# Reading a minibinder interface on an Hsp90 activator homologue

The surface covered by this 63-residue minibinder combined a helix, the exposed side chains of nearby strands and several flanking loops, mixing aromatic patches with polar and charged groups. It belonged to an Activator of Hsp90 ATPase homologue 1/2-like C-terminal domain-containing protein from Micrococcales. All structures and all judgments of stronger, weaker or unchanged binding came from computation, not measurement.

Target sequence: MTTTNEPAVIDDAAFQVTRTIRIAAPRERVWAALTEEDLIARWFPQRASLPDAHAGTEGTFTFDGYGDIPVRVDESEEPHVFAYTWGTPGEPLAPDNSTQVRFTLAADGDATVLTVVETGFERLADPSGAMRGNREGWTSELDKLVAFAEAGVAAGSPTS

Starting binder: PLSRIKRILREYAEDYYPTLEEFLESIPDDESAEDVIERLKKFMKKNNFNPMAAYRLLKEVRQ

A model of the two together, with the target as the first chain:
């Protein structure tokens, strides 16, 4: 059952970046890694502020040296759908400065199949560049999510 | 120095963000690396760069 997850791909016709990966961890563990601010910061931005994972909740993802990315949760159906809009540091979210990220989780025995779809690139100044950048980003960052979730992150209690 | 930063920017422009060519062409030969990096941050924000790409590019140019 050892797998090497394929990299993210661009769907040019749909202006989307997608990736499907298999994670040897149950959906509840993967859900926590996507939605709890301290766990998001273990694999993704250097810091995350997300007070809860309900639709409408606003937060930030901080990328050191670049800035605080505004985030708004669009969908949250634990443990199988989590989606948000994220944008550009220092600007309120707007259609021409943001994209939508949607994670879906499906059980596959004791493992999870996670699919990410990012959309909305057609409204940005440079859709092709943004899709290529996000293809590389989801490839590298979701590999970190896999490593984090599989290392038994759910065995640890929250510690500060 | 500046020549290393320009090389990194050209690679990113070719691979990901053609709009970086515009920024690259704007860099005078005598601009400091620190000033180029700060202008690059502003350019990326103005052009809605993906934050993971922006983070990695900034890390590379600052090395």
């Amino acid at each position: 059952m050892t797998t090497t997850n394929e990299p993210a791909v661009i769907d040019d016709a749909a202006f989307q970046v997608t990736r499907t990966i298999r994670i040897a961890a149950p959906r509840e563990r993967v859900w926590a890694a996507l939605t709890e601010e301290d766990l998001i910061a273990r694999w993704f931005p250097q810091r995350a502020s997300l007070p809860d994972a309900h639709a409408g909740t606003e937060g930030t993802f901080t990328f050191d040296g670049y800035g605080d990315i505004p985030v708004r949760v669009d969908e949250s159906e634990e443990p199988h759908v989590f989606a948000y809009t994220w944008g550009t540091p220092g600007e309120p979210l707007a259609p021409d400065n943001s994209t939508q990220v949607r994670f879906t989780l499906a059980a596959d025995g004791d493992a999870t199949v996670l699919t990410v779809v990012e959309t909305g690139f057609e409204r940005l100044a440079d859709p092709s560049g943004a899709m290529r950048g996000n293809r590389e980003g989801w490839t590298s960052e979701l590999d970190k999510l896999v490593a984090f979730a599989e290392a038994g992150v759910a065995a640890g209690s929250p510690t500060s | 120095p500046l020549s290393r930063i320009k090389r990194i920017l050209r690679e990113y422009a070719e691979d990901y963000y053609p709009t970086l060519e515009e920024f690259l062409e704007s860099i005078p030969d005598d601009e400091s690396a620190e000033d180029v990096i700060e202008r690059l941050k502003k350019f990326m924000k103005k052009n809605n760069f993906n934050p993971m790409a922006a983070y990695r590019l900034l890390k590379e140019v600052r090395q």

At the start, the binder's helix 4 lay against the target's Phe63, Tyr66, Ile69 and Trp86. Binder Tyr16 and Tyr17 met the target helix around Gly133, while binder helix 3 and the following loop reached the target's loops.

## Trial 1: Asn48→Tyr and Met52→Phe

Asn48→Tyr with Met52→Phe left the binder's predicted hold looser than that of the starting design. In the loop after binder helix 3, Asn48 had hydrogen-bonded to target Thr88 and touched Leu124. Tyrosine rested against the target's Asn97 and Leu124 without that bond. On binder helix 4, Phe52 kept methionine's contact with target Glu141 but lost Phe63. Either rigid ring may have fitted poorly, and neither was kept.

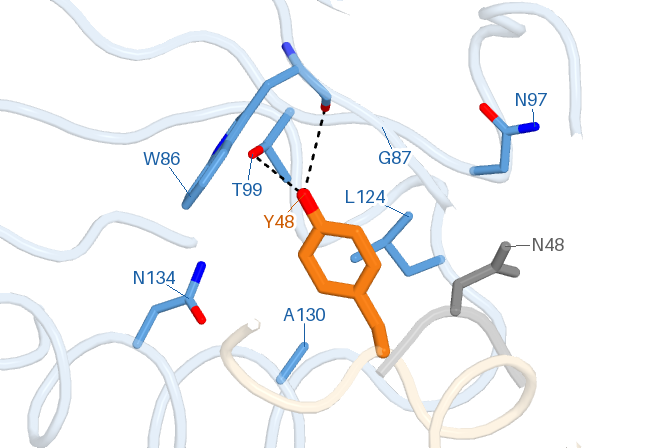
Asn48→Tyr near target Thr99, Asn97 and Leu124, with the old side chain gray, the new one orange and target residues blue. Dashes in these pictures mark polar contacts in a single prediction; some don't hold up in repeat predictions, and the text doesn't count them.

## Trial 2: Asn50→Thr

Here Asn50→Thr was examined, and predicted binding was enhanced by it. This binder loop residue, just before helix 4, kept its hydrogen bond to target Asn134 and added contact with Ala130. Threonine offers a hydroxyl and a methyl group, which plausibly suited this partly polar, partly nonpolar spot.

Binder Tyr17 also gained contact with target Asp126 and a hydrogen bond to the Ala130 backbone. Binder Met52 traded the target's Phe63 and Glu141 for Asn134, and binder Tyr55 left target Asp64. Thr50 was carried forward.

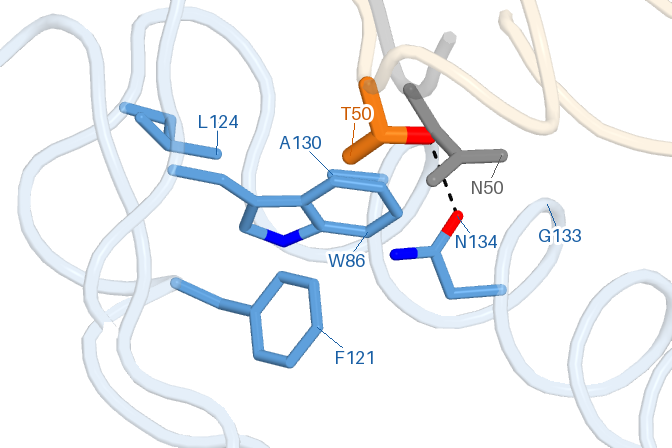
Asn50→Thr with target Ala130, Gly133 and Asn134.

## Trial 3: Lys45→Ala

For Lys45→Ala, the predicted binding verdict was neutral. The lysine on binder helix 3 had lain against target Thr88 and Pro89, whereas alanine made only a backbone hydrogen bond to target Tyr66. Binder Tyr17 also lost its bond to target Ala130. The long side chain seemed dispensable, but with nothing gained, Lys45 stayed.

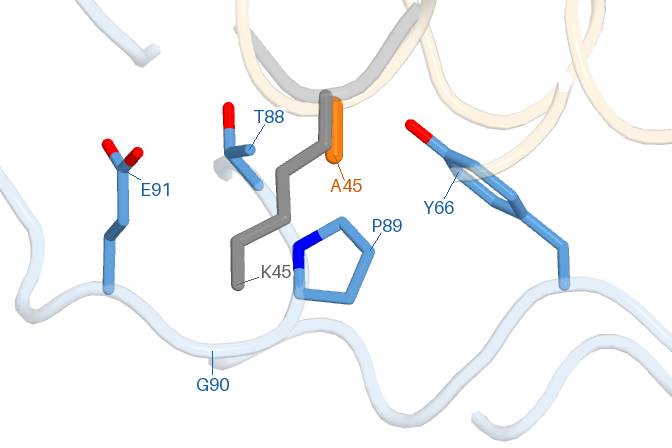
Lys45→Ala beside target Tyr66, Thr88 and Pro89.

## Trial 4: Asn48→Gln

Asn48→Gln made the modelled hold tighter than in the best design so far. By this stage, binder Asn48 merely rested against target Asn97. Glutamine hydrogen-bonded to the backbone of the target's Asp96 and Ala125 and touched Leu124. Its extra methylene probably let the amide bridge those target loops.

Among other shifts, binder Met52 regained target Glu141, while binder Arg62 lost a hydrogen bond to the target's Gly65 backbone. Gln48 joined Thr50.

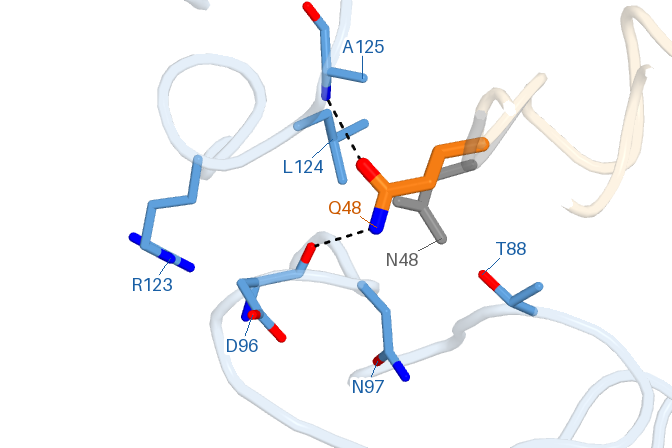
Asn48→Gln among target Asp96, Asn97, Leu124 and Ala125.

## Trial 5: Tyr16→Phe

With Tyr16→Phe, predicted binding was essentially unaffected. Either ring on binder helix 1 sat against target Arg132 and Glu136, and the backbone hydrogen bond to Arg132 persisted. The hydroxyl apparently contributed little. The best design so far kept its tyrosine.

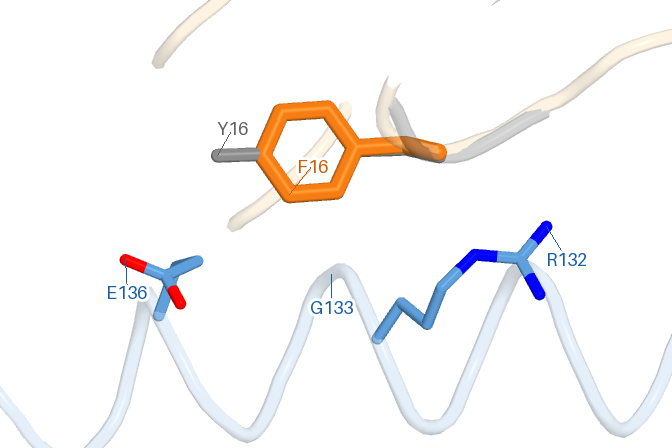
Tyr16→Phe against target Arg132, Gly133 and Glu136.

## Trial 6: Lys45→Leu and Thr50→Leu

For Lys45→Leu with Thr50→Leu, the computed verdict was unfavorable. Binder position 45 moved from target Glu91 to Tyr66 and Pro89. Binder Leu50 reached the target's Phe121 and Leu124 and still touched Ala130, but could not replace threonine's hydrogen bond to Asn134. Binder Tyr17 lost target Asp126 and its bond to Ala130, and binder Gln48 lost its bond to target Asp96.

New contacts from binder Lys41 and Met44 to target Tyr66 did not compensate. Since position 45 had tolerated alanine, Leu50 was the likelier cause, although it was not tested alone. Both mutations were dropped.

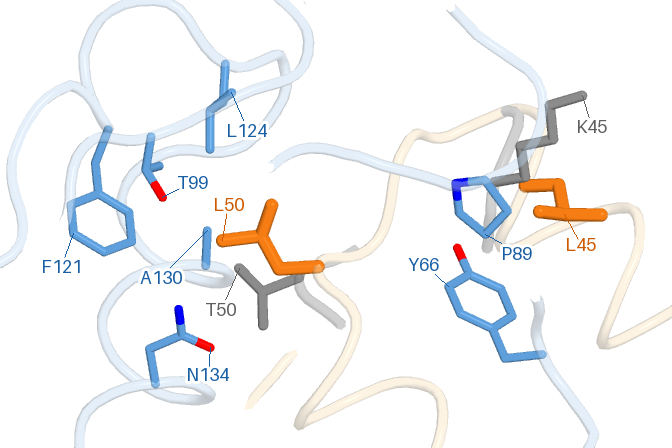
Lys45→Leu and Thr50→Leu with target Tyr66, Pro89, Phe121, Leu124 and Asn134.

## Trial 7: Asp15→Arg and Tyr16→Phe

Asp15→Arg with Tyr16→Phe tightened the predicted hold relative to the best design so far. Both positions on binder helix 1 kept their backbone hydrogen bonds to target Arg132. Arg15 added a salt bridge to target Glu136, and Phe16 now touched target Gly133 too.

Phe16 alone had been neutral in the same background, so the gain most likely came from arginine, which replaced a negative charge with a long, positive side chain able to reach the glutamate. Both mutations were carried forward.

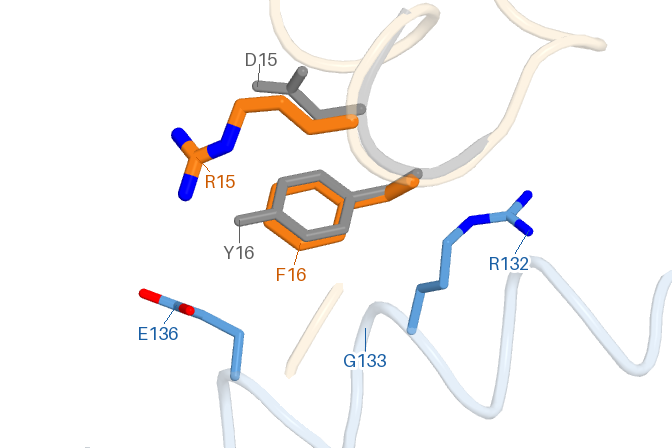
Asp15→Arg and Tyr16→Phe facing target Arg132, Gly133 and Glu136.

## Trial 8: Pro51→Leu

When Pro51→Leu was examined, predicted binding was greatly diminished. At the start of binder helix 4, proline had nestled against the target's Phe63, Ile69 and Trp86. With leucine, the binder could not be placed reliably, so there were no new contacts to interpret. Proline's compact ring may have fitted where a larger branched chain could not, and its restricted backbone may have helped start the helix. Pro51 stayed.

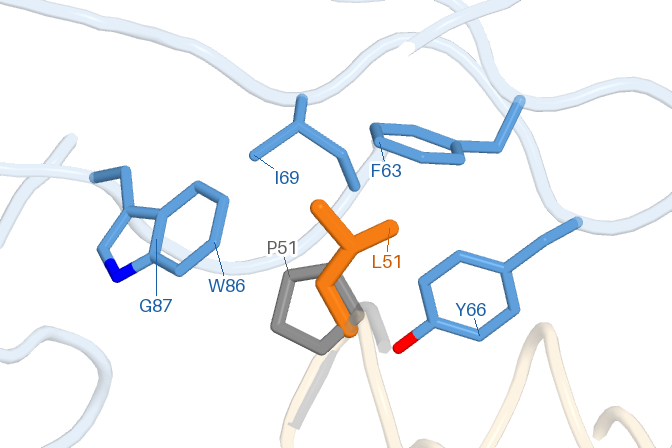
Pro51→Leu near target Phe63, Ile69 and Trp86.

## Trial 9: Arg62→Lys

Looking at Arg62→Lys, the modelled verdict was neutral. Near the end of binder helix 4, arginine had only grazed target Asp64 and Gly65, and lysine just brushed Gly65. Binder Met44 and Phe49 gained backbone hydrogen bonds to target Tyr66, and binder Tyr55 touched target Asp64, without evident benefit. A charge-preserving swap at the rim seemed to matter little, and Arg62 remained.

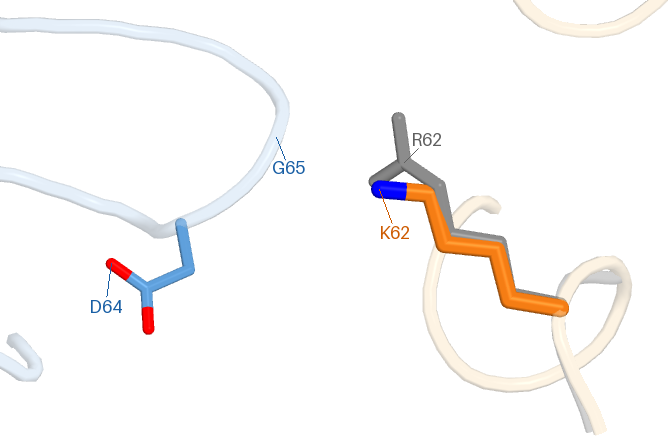
Arg62→Lys beside target Asp64 and Gly65.

## Trial 10: Lys45→Arg and Pro51→Leu

Lys45→Arg with Pro51→Leu left the predicted hold far looser than in the best design so far. Binder Lys45 had touched target Thr88 and Glu91 and hydrogen-bonded to the Pro89 backbone, while binder Pro51 had occupied its hydrophobic patch. The variant gave no trustworthy binding arrangement. Leu51 had done the same on its own, so little could be learned about Arg45. Neither was kept.

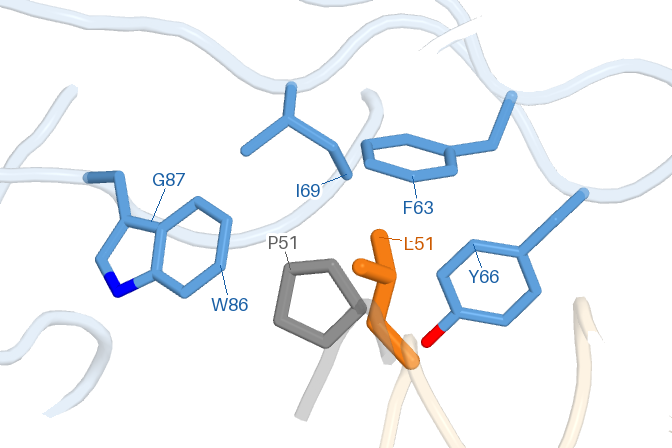
Pro51→Leu, one of this trial's mutations, with target Phe63, Tyr66, Ile69 and Trp86.

## Trial 11: Gln48→Glu

Here Gln48→Glu was examined, and computed binding was diminished by it. Glutamate in this binder loop kept a hydrogen bond to the target's Ala125 backbone and touched Asn97. However, it lost the bond to target Asp96 and put a negative charge near that aspartate. The two side chains are nearly the same shape, so repulsion and the missing amide donor were the likely explanations. Gln48 stayed.

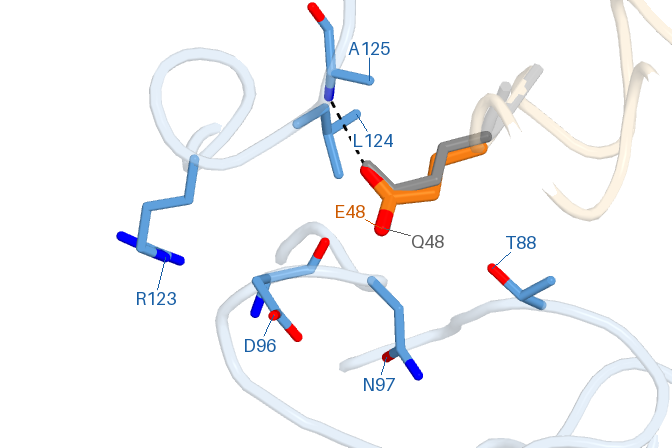
Gln48→Glu near target Asp96, Asn97 and Ala125.

## Trial 12: Tyr17→Ile

For Tyr17→Ile, the predicted verdict was strongly unfavorable. In the loop after binder helix 1, tyrosine had spanned the target's Asp126, Gly129 and Ala130 and hydrogen-bonded to the Ala130 backbone. Isoleucine reached only Gly129, and binder Phe16 lost target Gly133.

Glycine and alanine leave a helix surface open to a flat ring, which a shorter, branched side chain probably could not cover. The hydrogen bond alone seemed an insufficient explanation, since it had vanished harmlessly in trial 3. Tyr17 was retained.

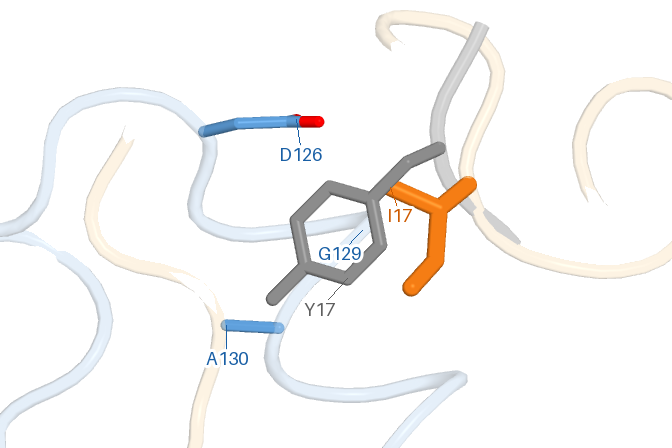
Tyr17→Ile against target Asp126, Gly129 and Ala130.

## Trial 13: Asp30→Gly and Lys45→Ile

Asp30→Gly with Lys45→Ile left the modelled hold about as it was. Binder loop position 30 made no lasting target contact with either residue. Binder Ile45 gave up lysine's contacts with target Thr88 and Glu91 and its hydrogen bond to Pro89, leaning on Tyr66 and Pro89 instead. Binder Tyr55 also picked up target Asp64. Nonpolar contact may have offset the polar losses, and neither mutation was adopted.

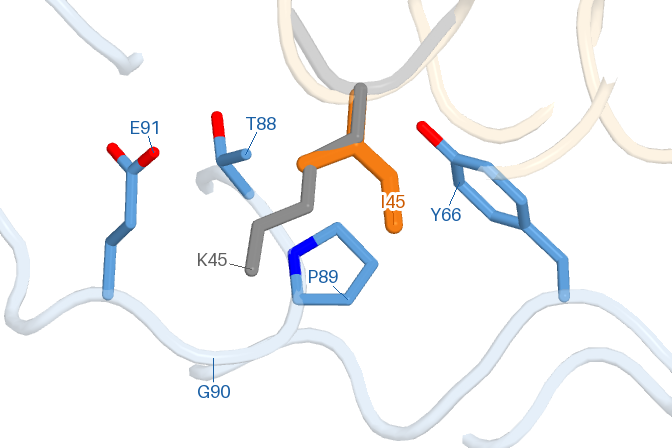
Lys45→Ile with target Tyr66, Thr88, Pro89 and Glu91.

## Trial 14: Arg56→Ile and Leu58→Ala

With Arg56→Ile and Leu58→Ala together, predicted binding was diminished. On binder helix 4, Ile56 still touched target Glu136 but lacked arginine's salt bridge. Ala58 touched target Gly65 in place of the Tyr66 ring that leucine had covered. Binder Lys41 also lost its hydrogen bond to target Gly65.

Binder Met44 and Phe49 gained backbone bonds to target Tyr66, and binder Ala53 met target Gly133, but these did not make up the difference. Lost charge pairing, lost hydrophobic cover or both could have been responsible. Arg56 and Leu58 stayed.

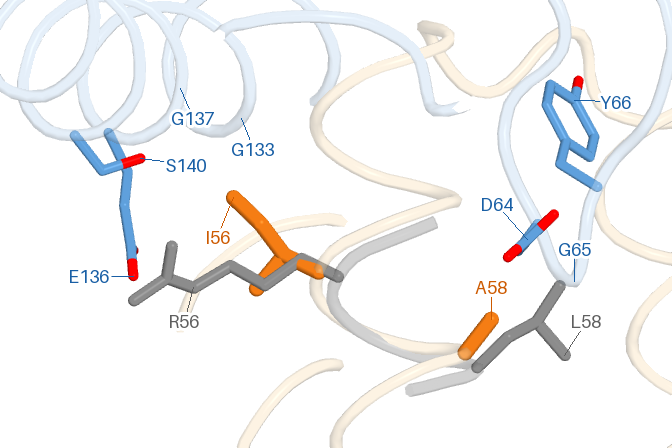
Arg56→Ile and Leu58→Ala near target Gly65, Tyr66 and Glu136.

## Trial 15: Lys45→Ile

Looking at Lys45→Ile alone, the computed verdict was neutral. Isoleucine again exchanged lysine's interactions along the target's Thr88 to Glu91 loop for nonpolar contact with Tyr66 and Pro89, and binder Lys41 also met target Tyr66. This suggested that Gly30 had not masked a gain or loss in trial 13. Lys45 remained.

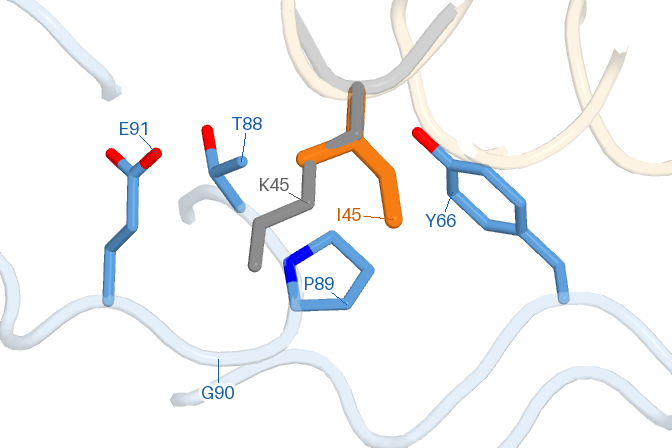
Lys45→Ile between target Tyr66 and the loop from Thr88 to Glu91.

## Trial 16: Lys41→Arg

Lys41→Arg left the predicted hold much the same as in the best design so far. On binder helix 3, lysine had hydrogen-bonded to the target's Gly65 backbone, whereas arginine lay against target Tyr66. The charge was preserved and the exchange appeared roughly even, so Lys41 was kept.

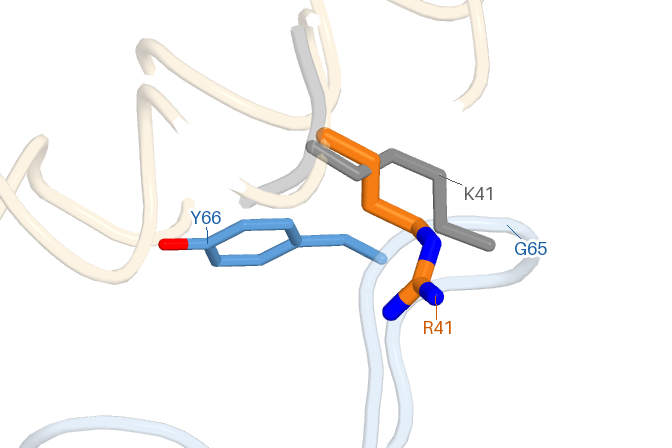
Lys41→Arg beside target Gly65 and Tyr66.

## The final design

The best design overall came from trial 7 and carried Asp15→Arg, Tyr16→Phe, Asn48→Gln and Asn50→Thr. It was predicted to bind far better than the starting design, with a confidently modelled interface.

Final binder: PLSRIKRILREYAERFYPTLEEFLESIPDDESAEDVIERLKKFMKKNQFTPMAAYRLLKEVRQ

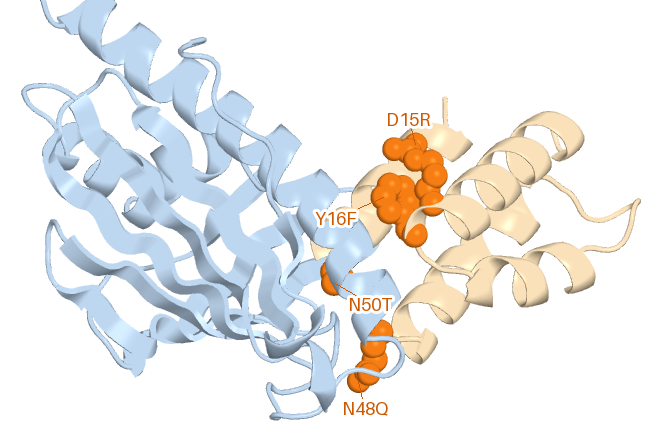
The whole final complex, with the target pale blue, the binder pale orange and the side chains that differ from the start as orange spheres.

## What the predictions favored on this target

The predictions depended most clearly on two binder residues: compact Pro51 against the target's Phe63, Ile69 and Trp86, and the broad Tyr17 ring over target Gly129 and Ala130. Binder Met52 and Tyr55 extended the contact to the target's Trp138 and Phe63, respectively, though neither was varied alone.

Around these anchors, the predictions favored a long, neutral amide at binder position 48 to reach the target's Asp96 and Ala125 backbone, and a small hydroxyl-bearing residue at 50 for target Asn134. They also favored arginine at binder position 15, facing target Glu136, with either tyrosine or phenylalanine at 16. Binder Arg56, paired with that same glutamate, and Leu58, covering target Tyr66, looked worth keeping, although they were only tested together.

Binder position 45 accepted alanine or isoleucine, and 41 and 62 accepted swaps between lysine and arginine, all without predicted gain. The predictions argued against leucine at binder position 51, isoleucine at 17 and a negative charge at 48. Less certainly, they also argued against giving up hydrogen bonds for nonpolar bulk at 48 or 50.